# Side-chain chemistry at a minibinder interface with a CGNR zinc finger protein

A surface built largely from loops poses an awkward chemical problem: a binder must cover scattered nonpolar side chains while accommodating the charges and exposed backbone between them. Such a site, on a zinc finger CGNR domain-containing protein from Paraburkholderia, was the target of an 87-residue helical minibinder. All structures and binding effects described here were computed, and none was measured.

Target sequence: MVAPSQAFLQLADDPALDFVNTVATNEGELFDYLETDSDVIAWLQAMQYLDAKEQPSFRKGALLAAARHLRDVIKKLVIQKKEGKRVDVAALNAFLGHARYHVNLVRKAHGHLDVVHEYERSSPEQLLAPVAQAAAELLATGDFELVRKCEADDCVLWFYDRTKAHRRRWCSMAMCGNRHKVANFRARQKYAASE

Starting binder: SPVAEFRRLVDELERLAREYEAARERGDRARMRAAKDRLNVVQGQAQQVALRNHRQFTSGPDPGARALLQRANLLFRQGIYILYEPD

A model of the two together, with the target as the first chain:
Amino acid sequence: MVAPSQAFLQLADDPALDFVNTVATNEGELFDYLETDSDVIAWLQAMQYLDAKEQPSFRKGALLAAARHLRDVIKKLVIQKKEGKRVDVAALNAFLGHARYHVNLVRKAHGHLDVVHEYERSSPEQLLAPVAQAAAELLATGDFELVRKCEADDCVLWFYDRTKAHRRRWCSMAMCGNRHKVANFRARQKYAASE
Amino acid sequence: SPVAEFRRLVDELERLAREYEAARERGDRARMRAAKDRLNVVQGQAQQVALRNHRQFTSGPDPGARALLQRANLLFRQGIYILYEPD
């Protein structure tokens, strides 16, 4: 049975890390959940970055290529910062340079006013701009002691531990954590029985 | 169906989160523990249904399935905080 990927479940508690997590371990090998332009659209819709009714279209393969490129850039920068290395911002800034938005003051109910950023979506890079901006925010303001990789041996997912105790060890307690705890329980029982 | 099973599990997660919160407000540690333990099981079951059928919830023809995944993701995050809450 193929081990399920947790990529679409928003378990990272950070949008940039949820995007990085679209590559996950599947039976000991990496699996890329972004295989087509449609997969990228579906991801953006499932994660509420794009309205379910919207189906933007570009040159075939262009959105996929941009999404995979952005994901690789973000993952590299996260690793650089986690390892205490100088973060090479040039690649992310080149991607961010495609972002265009307008600021509007919008009238809401009960006389409330709101400031809205409306992104242009004329290119793959512009469609992905909110994800790139989330990555920039994570890199600029995140506490990288709390940006962690899942401790399960067969998992490559990342998360930002925003829990009060700061002791989160797994991308999902209910899956990776339980698998680790069951394995440890069985190991202790086997050791005790061998005596 | 996978969507119907997922909806049932997501509804149960919401109920368990409410039970945990009510127990916490009363200081009822036994009920907090019981809700937490059950929530851990149900959350894993829900996550597995979603992952095994991920295309139905992300790109399938059922308009309610995407909305259900969005609701579930909020509950999964709440579940993470509950499961890691110190006793």

Binder helix 2 lay against target L9, A174 and M175, helix 3 against F8 and Y33, and helix 4 along a stretch from L9 and D13 to R168 and M173. Each variant carried substitutions in the binder and was compared with the reference, the best design up to that point.

## 1. N40->D + R66->K

Binder N40, in helix 2, hydrogen-bonded to the backbone of target A174, while R66, in helix 4, had no stable partner. Computed binding went down. K66 found a hydrogen bond to target Q45, but D40 only grazed the target, and binder Q43 and Q48 lost their packing. Aspartate lacks the amide hydrogen-bond donor, which may have loosened helix 2, although the substitutions were not separated.

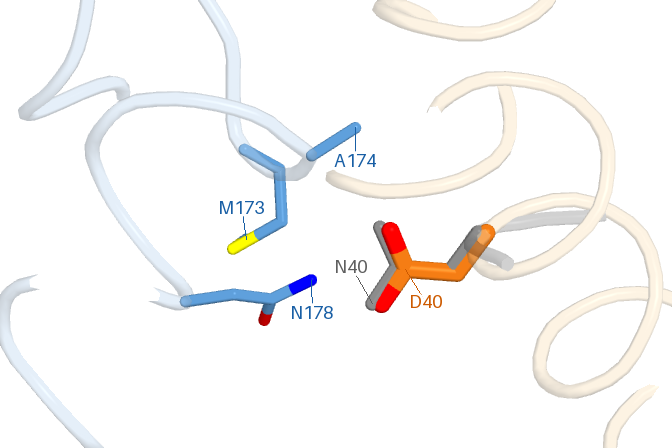
N40->D near target M173, A174 and N178, with the old side chain gray, the new one orange and target residues blue. Each close-up shows one of several predicted models, with close polar atoms joined by dashes; some don't hold up in repeat predictions, and the text doesn't count them.

## 2. L51->K + R52->K

In helix 2, L51 rested on target S5, Q6, L9 and M175, and R52 made no lasting contact. The calculation was essentially indifferent to the pair, and the reference was kept. K51 merely brushed the target and K52 remained free. The contacts do not explain why losing the leucine's packing cost so little.

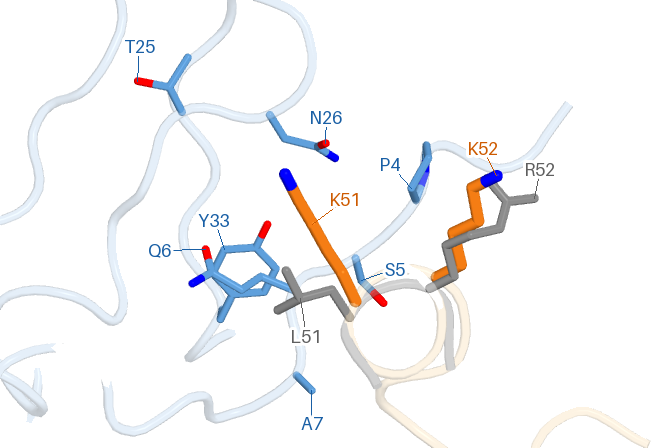
L51->K + R52->K with target P4, S5, Q6, A7, T25, N26 and Y33.

## 3. Y84->Q + E85->Y

Y84, in helix 4, lay against target T163, R167, R168 and M173 and hydrogen-bonded to the R169 backbone; the loop residue E85 skimmed target K164. This variant was predicted to weaken binding. Q84 retained only T163 and R168, and Y85 found no partner. Losing the ring and its hydrogen bond may have mattered in this setting, but the new tyrosine could also have been responsible.

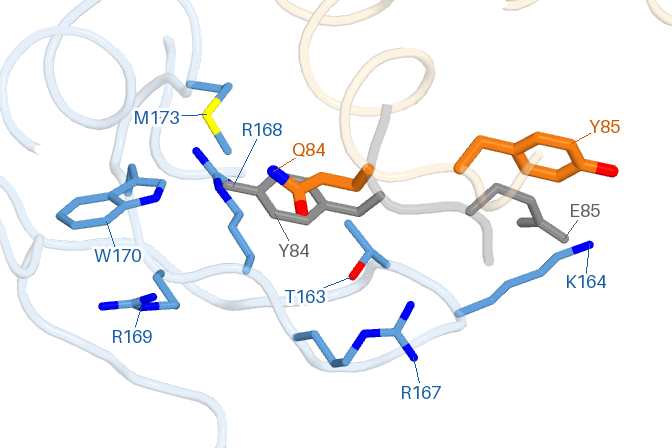
Y84->Q + E85->Y near target T163, K164, R167 to W170 and M173.

## 4. Q70->E + L83->M

Both positions lay in helix 4, with Q70 at the fringe of target Q45, A46 and Q48, and L83 against target M173. Computed binding hardly moved, so neither substitution was retained. E70 hydrogen-bonded to target Q48, and M83 preserved the M173 contact. Methionine seemed an adequate nonpolar replacement, while the new bond may have offered little over hydration.

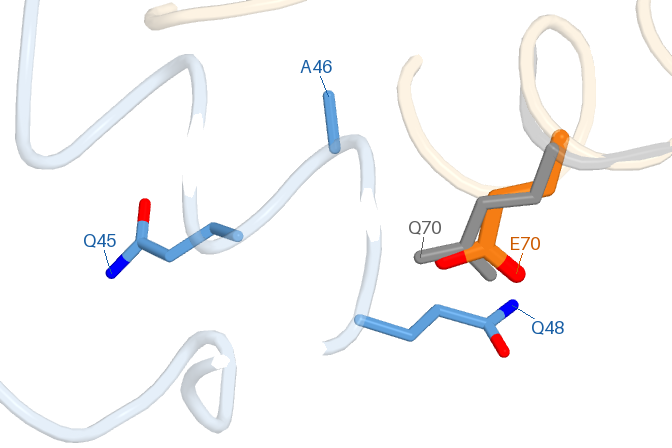
Q70->E beside target Q45, A46 and Q48.

## 5. N73->Y + F76->A

N73 and F76, in helix 4, both contacted target L9, and N73 also reached Q10. The calculation disfavored their replacement. The binder shifted, placing Y73 on target A7 and Q10 and A76 on F8. Neither now covered L9, suggesting that the larger residue at 73, the smaller one at 76, or both had spoiled the fit around that leucine.

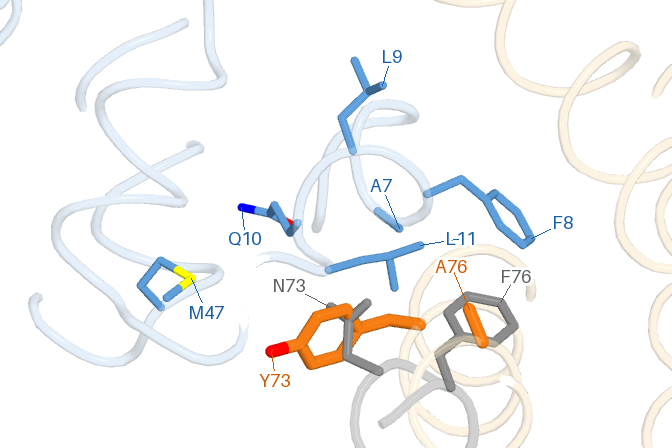
N73->Y + F76->A with target A7 to L11 and M47.

## 6. Q47->E + Q48->R

Both helix 2 glutamines packed against target M175; Q47 also touched L9 and hydrogen-bonded to S172. Computed binding went up, and this variant became the reference. E47 kept the S172 bond, and both new side chains lay on M175. Elsewhere, binder T58 gained a backbone-to-backbone hydrogen bond with target A7 and packing on Y33, while R66 bonded to the target P4 backbone. A carboxylate is a strong acceptor for a serine hydroxyl, and arginine's aliphatic stem can cover methionine, but neither substitution could be credited alone.

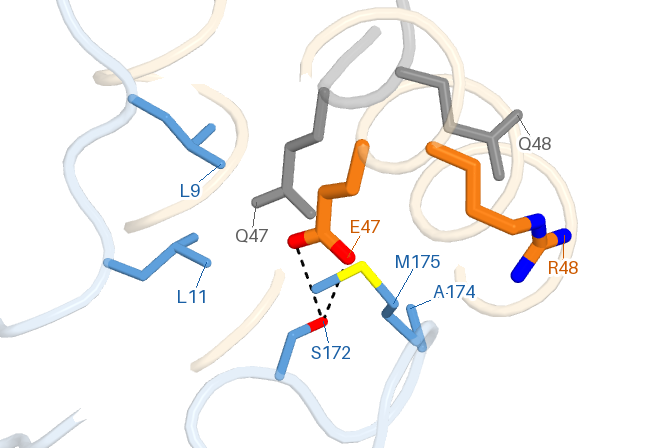
Q47->E + Q48->R with target L9, L11, S172, A174 and M175.

## 7. I80->S + L83->I

In helix 4, I80 leaned on target R168, and L83 now only grazed M173 and A174. The pair was predicted to weaken binding greatly. I83 packed against M173, but S80 made no sustained contact, and binder R48 left target M175. Serine was probably too small and polar to cover the stem of R168, though branching at position 83 may have contributed.

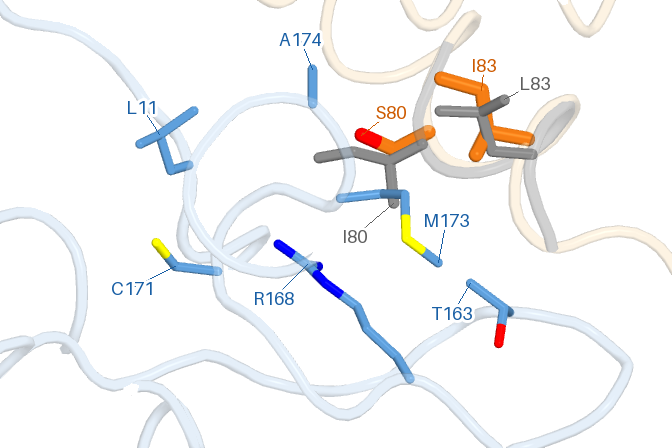
I80->S + L83->I near target L11, T163, R168, C171, M173 and A174.

## 8. G44->V + R66->Y

G44, in helix 2, lay just within reach of target A174 and M175. R66 hydrogen-bonded to the backbone of target P4 and S5 and packed against S5 and Q6. Computed binding went down sharply. V44 met A174, while Y66 engaged target Q45 and A46 instead, and binder T58 lost its A7 bond and Y33 contact. Added bulk at 44 may have propped the binder away, compounding the loss of the arginine's bonds.

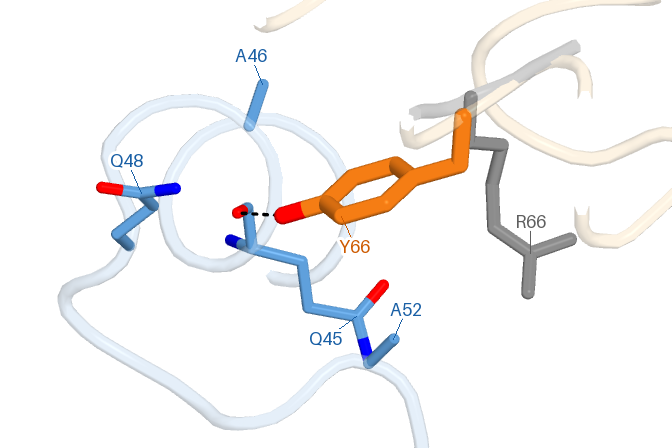
R66->Y near target Q45, A46, Q48 and A52, with the old binder superimposed on the new pose.

## 9. T58->H

T58, in helix 3, contacted target A7, F8 and Y33 and shared a backbone hydrogen bond with A7. Histidine left computed binding about level and was not adopted. It preserved that bond and the aromatic contacts, adding hydrogen bonds to target Q6 and the A7 backbone. The position apparently had room for a polar ring, but the extra bonds may only have replaced those to water.

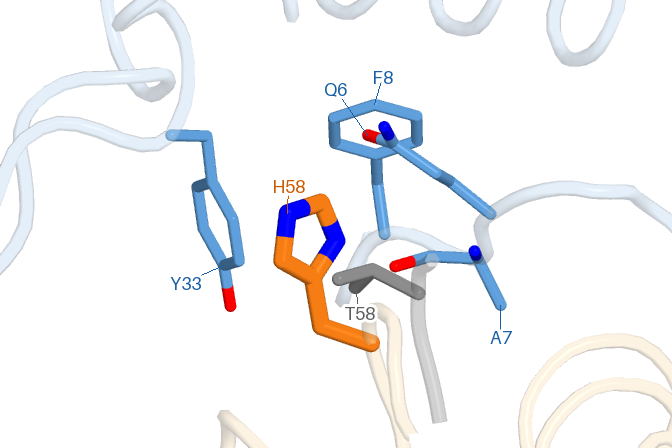
T58->H with target Q6, A7, F8 and Y33.

## 10. G44->K + Y84->F

G44 sat close to target A174 and M175, while Y84 packed among T163, R167, R168 and M173 and bonded to the R169 backbone. The calculation strongly disfavored this combination. K44 contacted A174, and F84, lacking the hydroxyl, lost the bond and settled against target R168, W170, S172 and M173. Binder T58 again lost its A7 bond and Y33 contact, a pattern that cast suspicion on the side chain at 44.

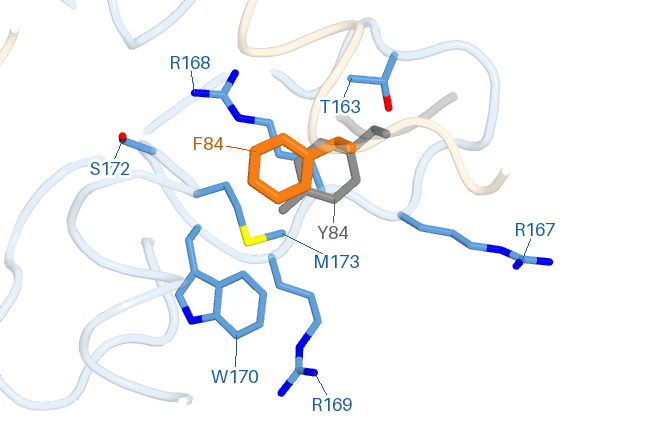
Y84->F with target T163, R167 to W170, S172 and M173.

## 11. R77->K

R77, in helix 4, packed against target D13 and formed a salt bridge with it. No appreciable change in binding was predicted, and arginine was kept. K77 maintained the salt bridge without the packing, suggesting that either cation could serve this aspartate.

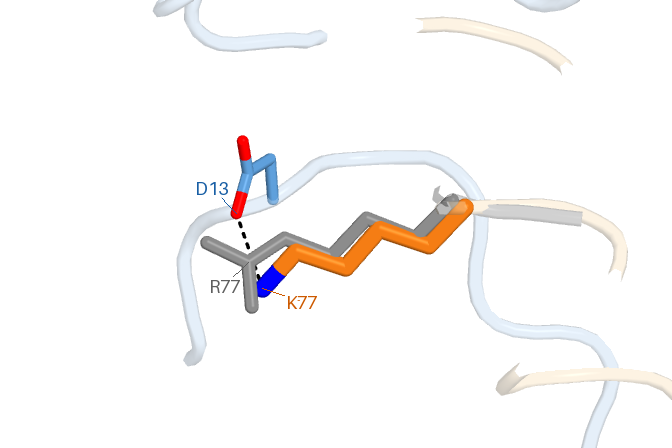
R77->K opposite target D13.

## 12. G44->A + R77->Y

G44 made only glancing contact with target A174 and M175, and R77 was paired with target D13. With both replaced, computed binding went down steeply. A44 packed on A174, Y77 exchanged the salt bridge for a hydrogen bond, and binder T58 lost its hold on target A7 and Y33. The missing charge may have hurt, but the recurring disturbance at T58 suggested that even a methyl group crowded position 44.

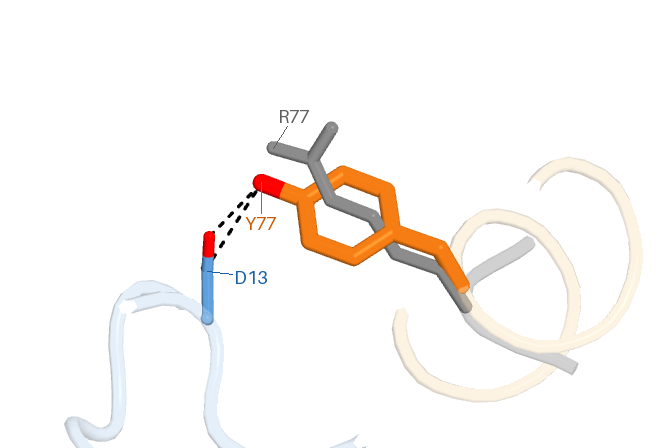
R77->Y opposite target D13.

## 13. N40->I + T58->L

In this reference, N40 hydrogen-bonded to target N178, and T58 lay against A7, F8 and Y33. The substitutions were predicted to weaken binding. The binder shifted, leaving I40 scarcely in contact with target A174 and L58 on F8 and A42. A salt bridge between binder R52 and target E27 also broke. Neither new side chain could hydrogen-bond, so lost polar anchoring at either position was a plausible cause.

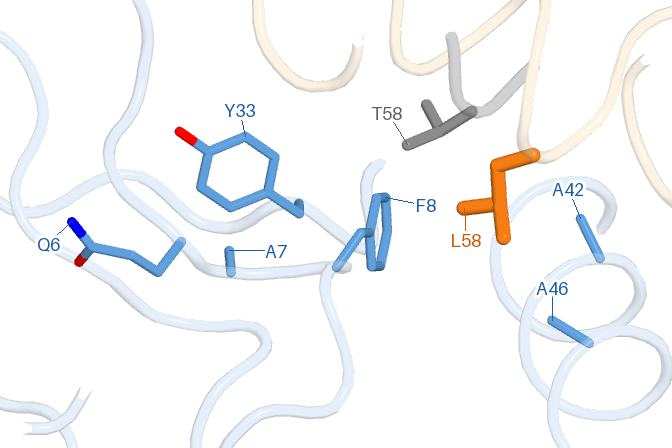
T58->L with target Q6, A7, F8, Y33, A42 and A46.

## 14. L51->I

L51 bridged target L9 and M175. Its isomer was favored by the calculation and carried forward into a new reference. I51 kept both contacts and added target N26 and F31, although the T58 and R66 hydrogen bonds to the backbone of target A7 and P4 disappeared. Since lysine had been tolerated here, the gain probably reflected the particular fit of isoleucine's branched shape more than hydrophobicity alone.

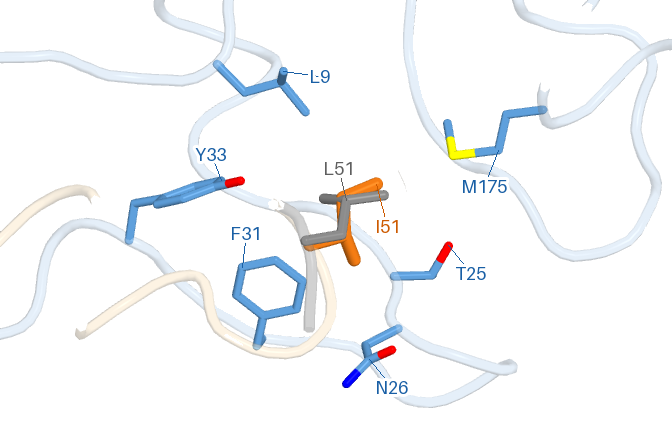
L51->I among target L9, T25, N26, F31, Y33 and M175.

## 15. N40->S + Y84->Q

N40 still bonded to target N178, while Y84 packed on R167, R168 and M173, now without its R169 bond. Computed binding stayed roughly the same, and the reference stood. S40 preserved the N178 bond, and Q84 lay on target T163 and R168. A small neutral polar residue evidently sufficed at 40. The contrast with variant 3 suggested that Y84 had become less important, or that E85->Y had caused the earlier loss.

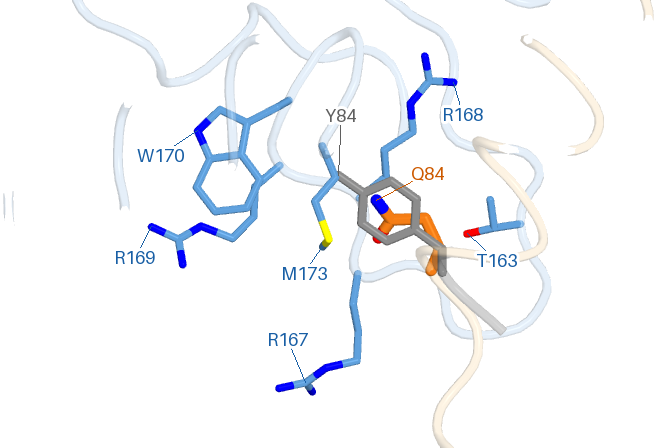
Y84->Q with target T163, R167 to W170 and M173.

## 16. F57->W

F57, in helix 3, made only marginal contact with target A7. Tryptophan was predicted to weaken binding severely. W57 had no stable target partner, yet the binder shifted, separating its I51, R52 and H54 from target N26, E27 and F31, respectively. Direct contacts offered no explanation; the larger ring may have disturbed the binder's own packing.

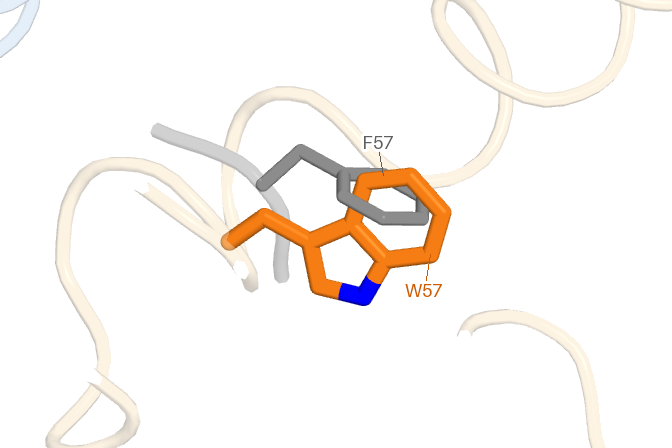
F57->W, with the old binder superimposed on the new pose and no target residue near enough to draw.

## 17. H54->Y

H54, in helix 3, packed against target F31 and Y33. The calculation heavily disfavored tyrosine. Y54 kept Y33 but traded F31 for F8 as the binder moved, and binder I51 and R52 again lost target N26 and E27. The longer side chain probably could not fit where the compact imidazole had sat.

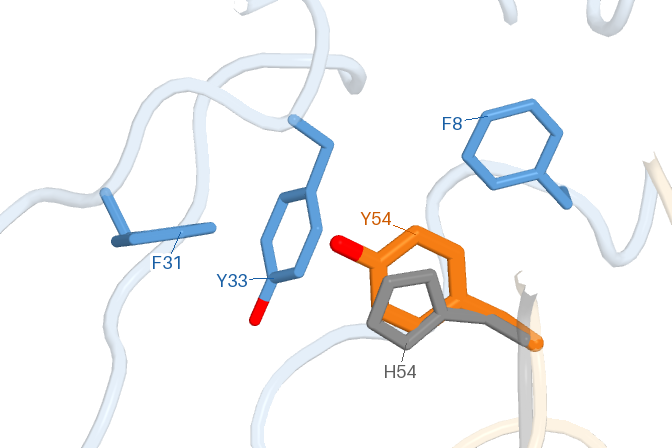
H54->Y near target F8, F31 and Y33, with the old binder superimposed on the new pose.

## The resulting design and the demands of the site

The best design was variant 14, carrying Q47->E + Q48->R + L51->I. Its computed binding was far above that of the starting binder, and its interface was predicted with confidence.

Final binder: SPVAEFRRLVDELERLAREYEAARERGDRARMRAAKDRLNVVQGQAERVAIRNHRQFTSGPDPGARALLQRANLLFRQGIYILYEPD

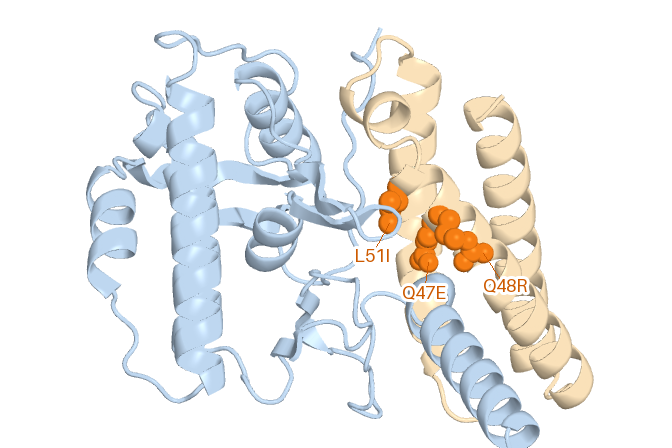
The final complex, with the target pale blue, the binder pale orange and side chains differing from the start as orange spheres.

The predictions favored a closely fitted center, with isoleucine at binder position 51 among target L9, N26, F31 and M175, and the E47 and R48 pair over M175, where E47 also bonded to S172. They favored keeping the compact H54 against target F31 and Y33, and F57 beside it. In helix 4, paired substitutions supported N73 and F76 around target L9, nonpolar bulk at 80 against R168, and either arginine or lysine at 77 opposite D13. Binder R52, R55 and Y81 added polar contacts to target E27, E35 and D13, though their individual worth was not established.

The calculation allowed some freedom at the edges: asparagine or serine at binder position 40, threonine or histidine at 58, leucine or methionine at 83 and, in one setting, glutamine at 84. It disfavored larger rings at 54 and 57, and every variant with a side chain at 44, although each of those carried a second substitution. Overall, the predictions favored refining shape at the center while avoiding bulk that displaced the binder.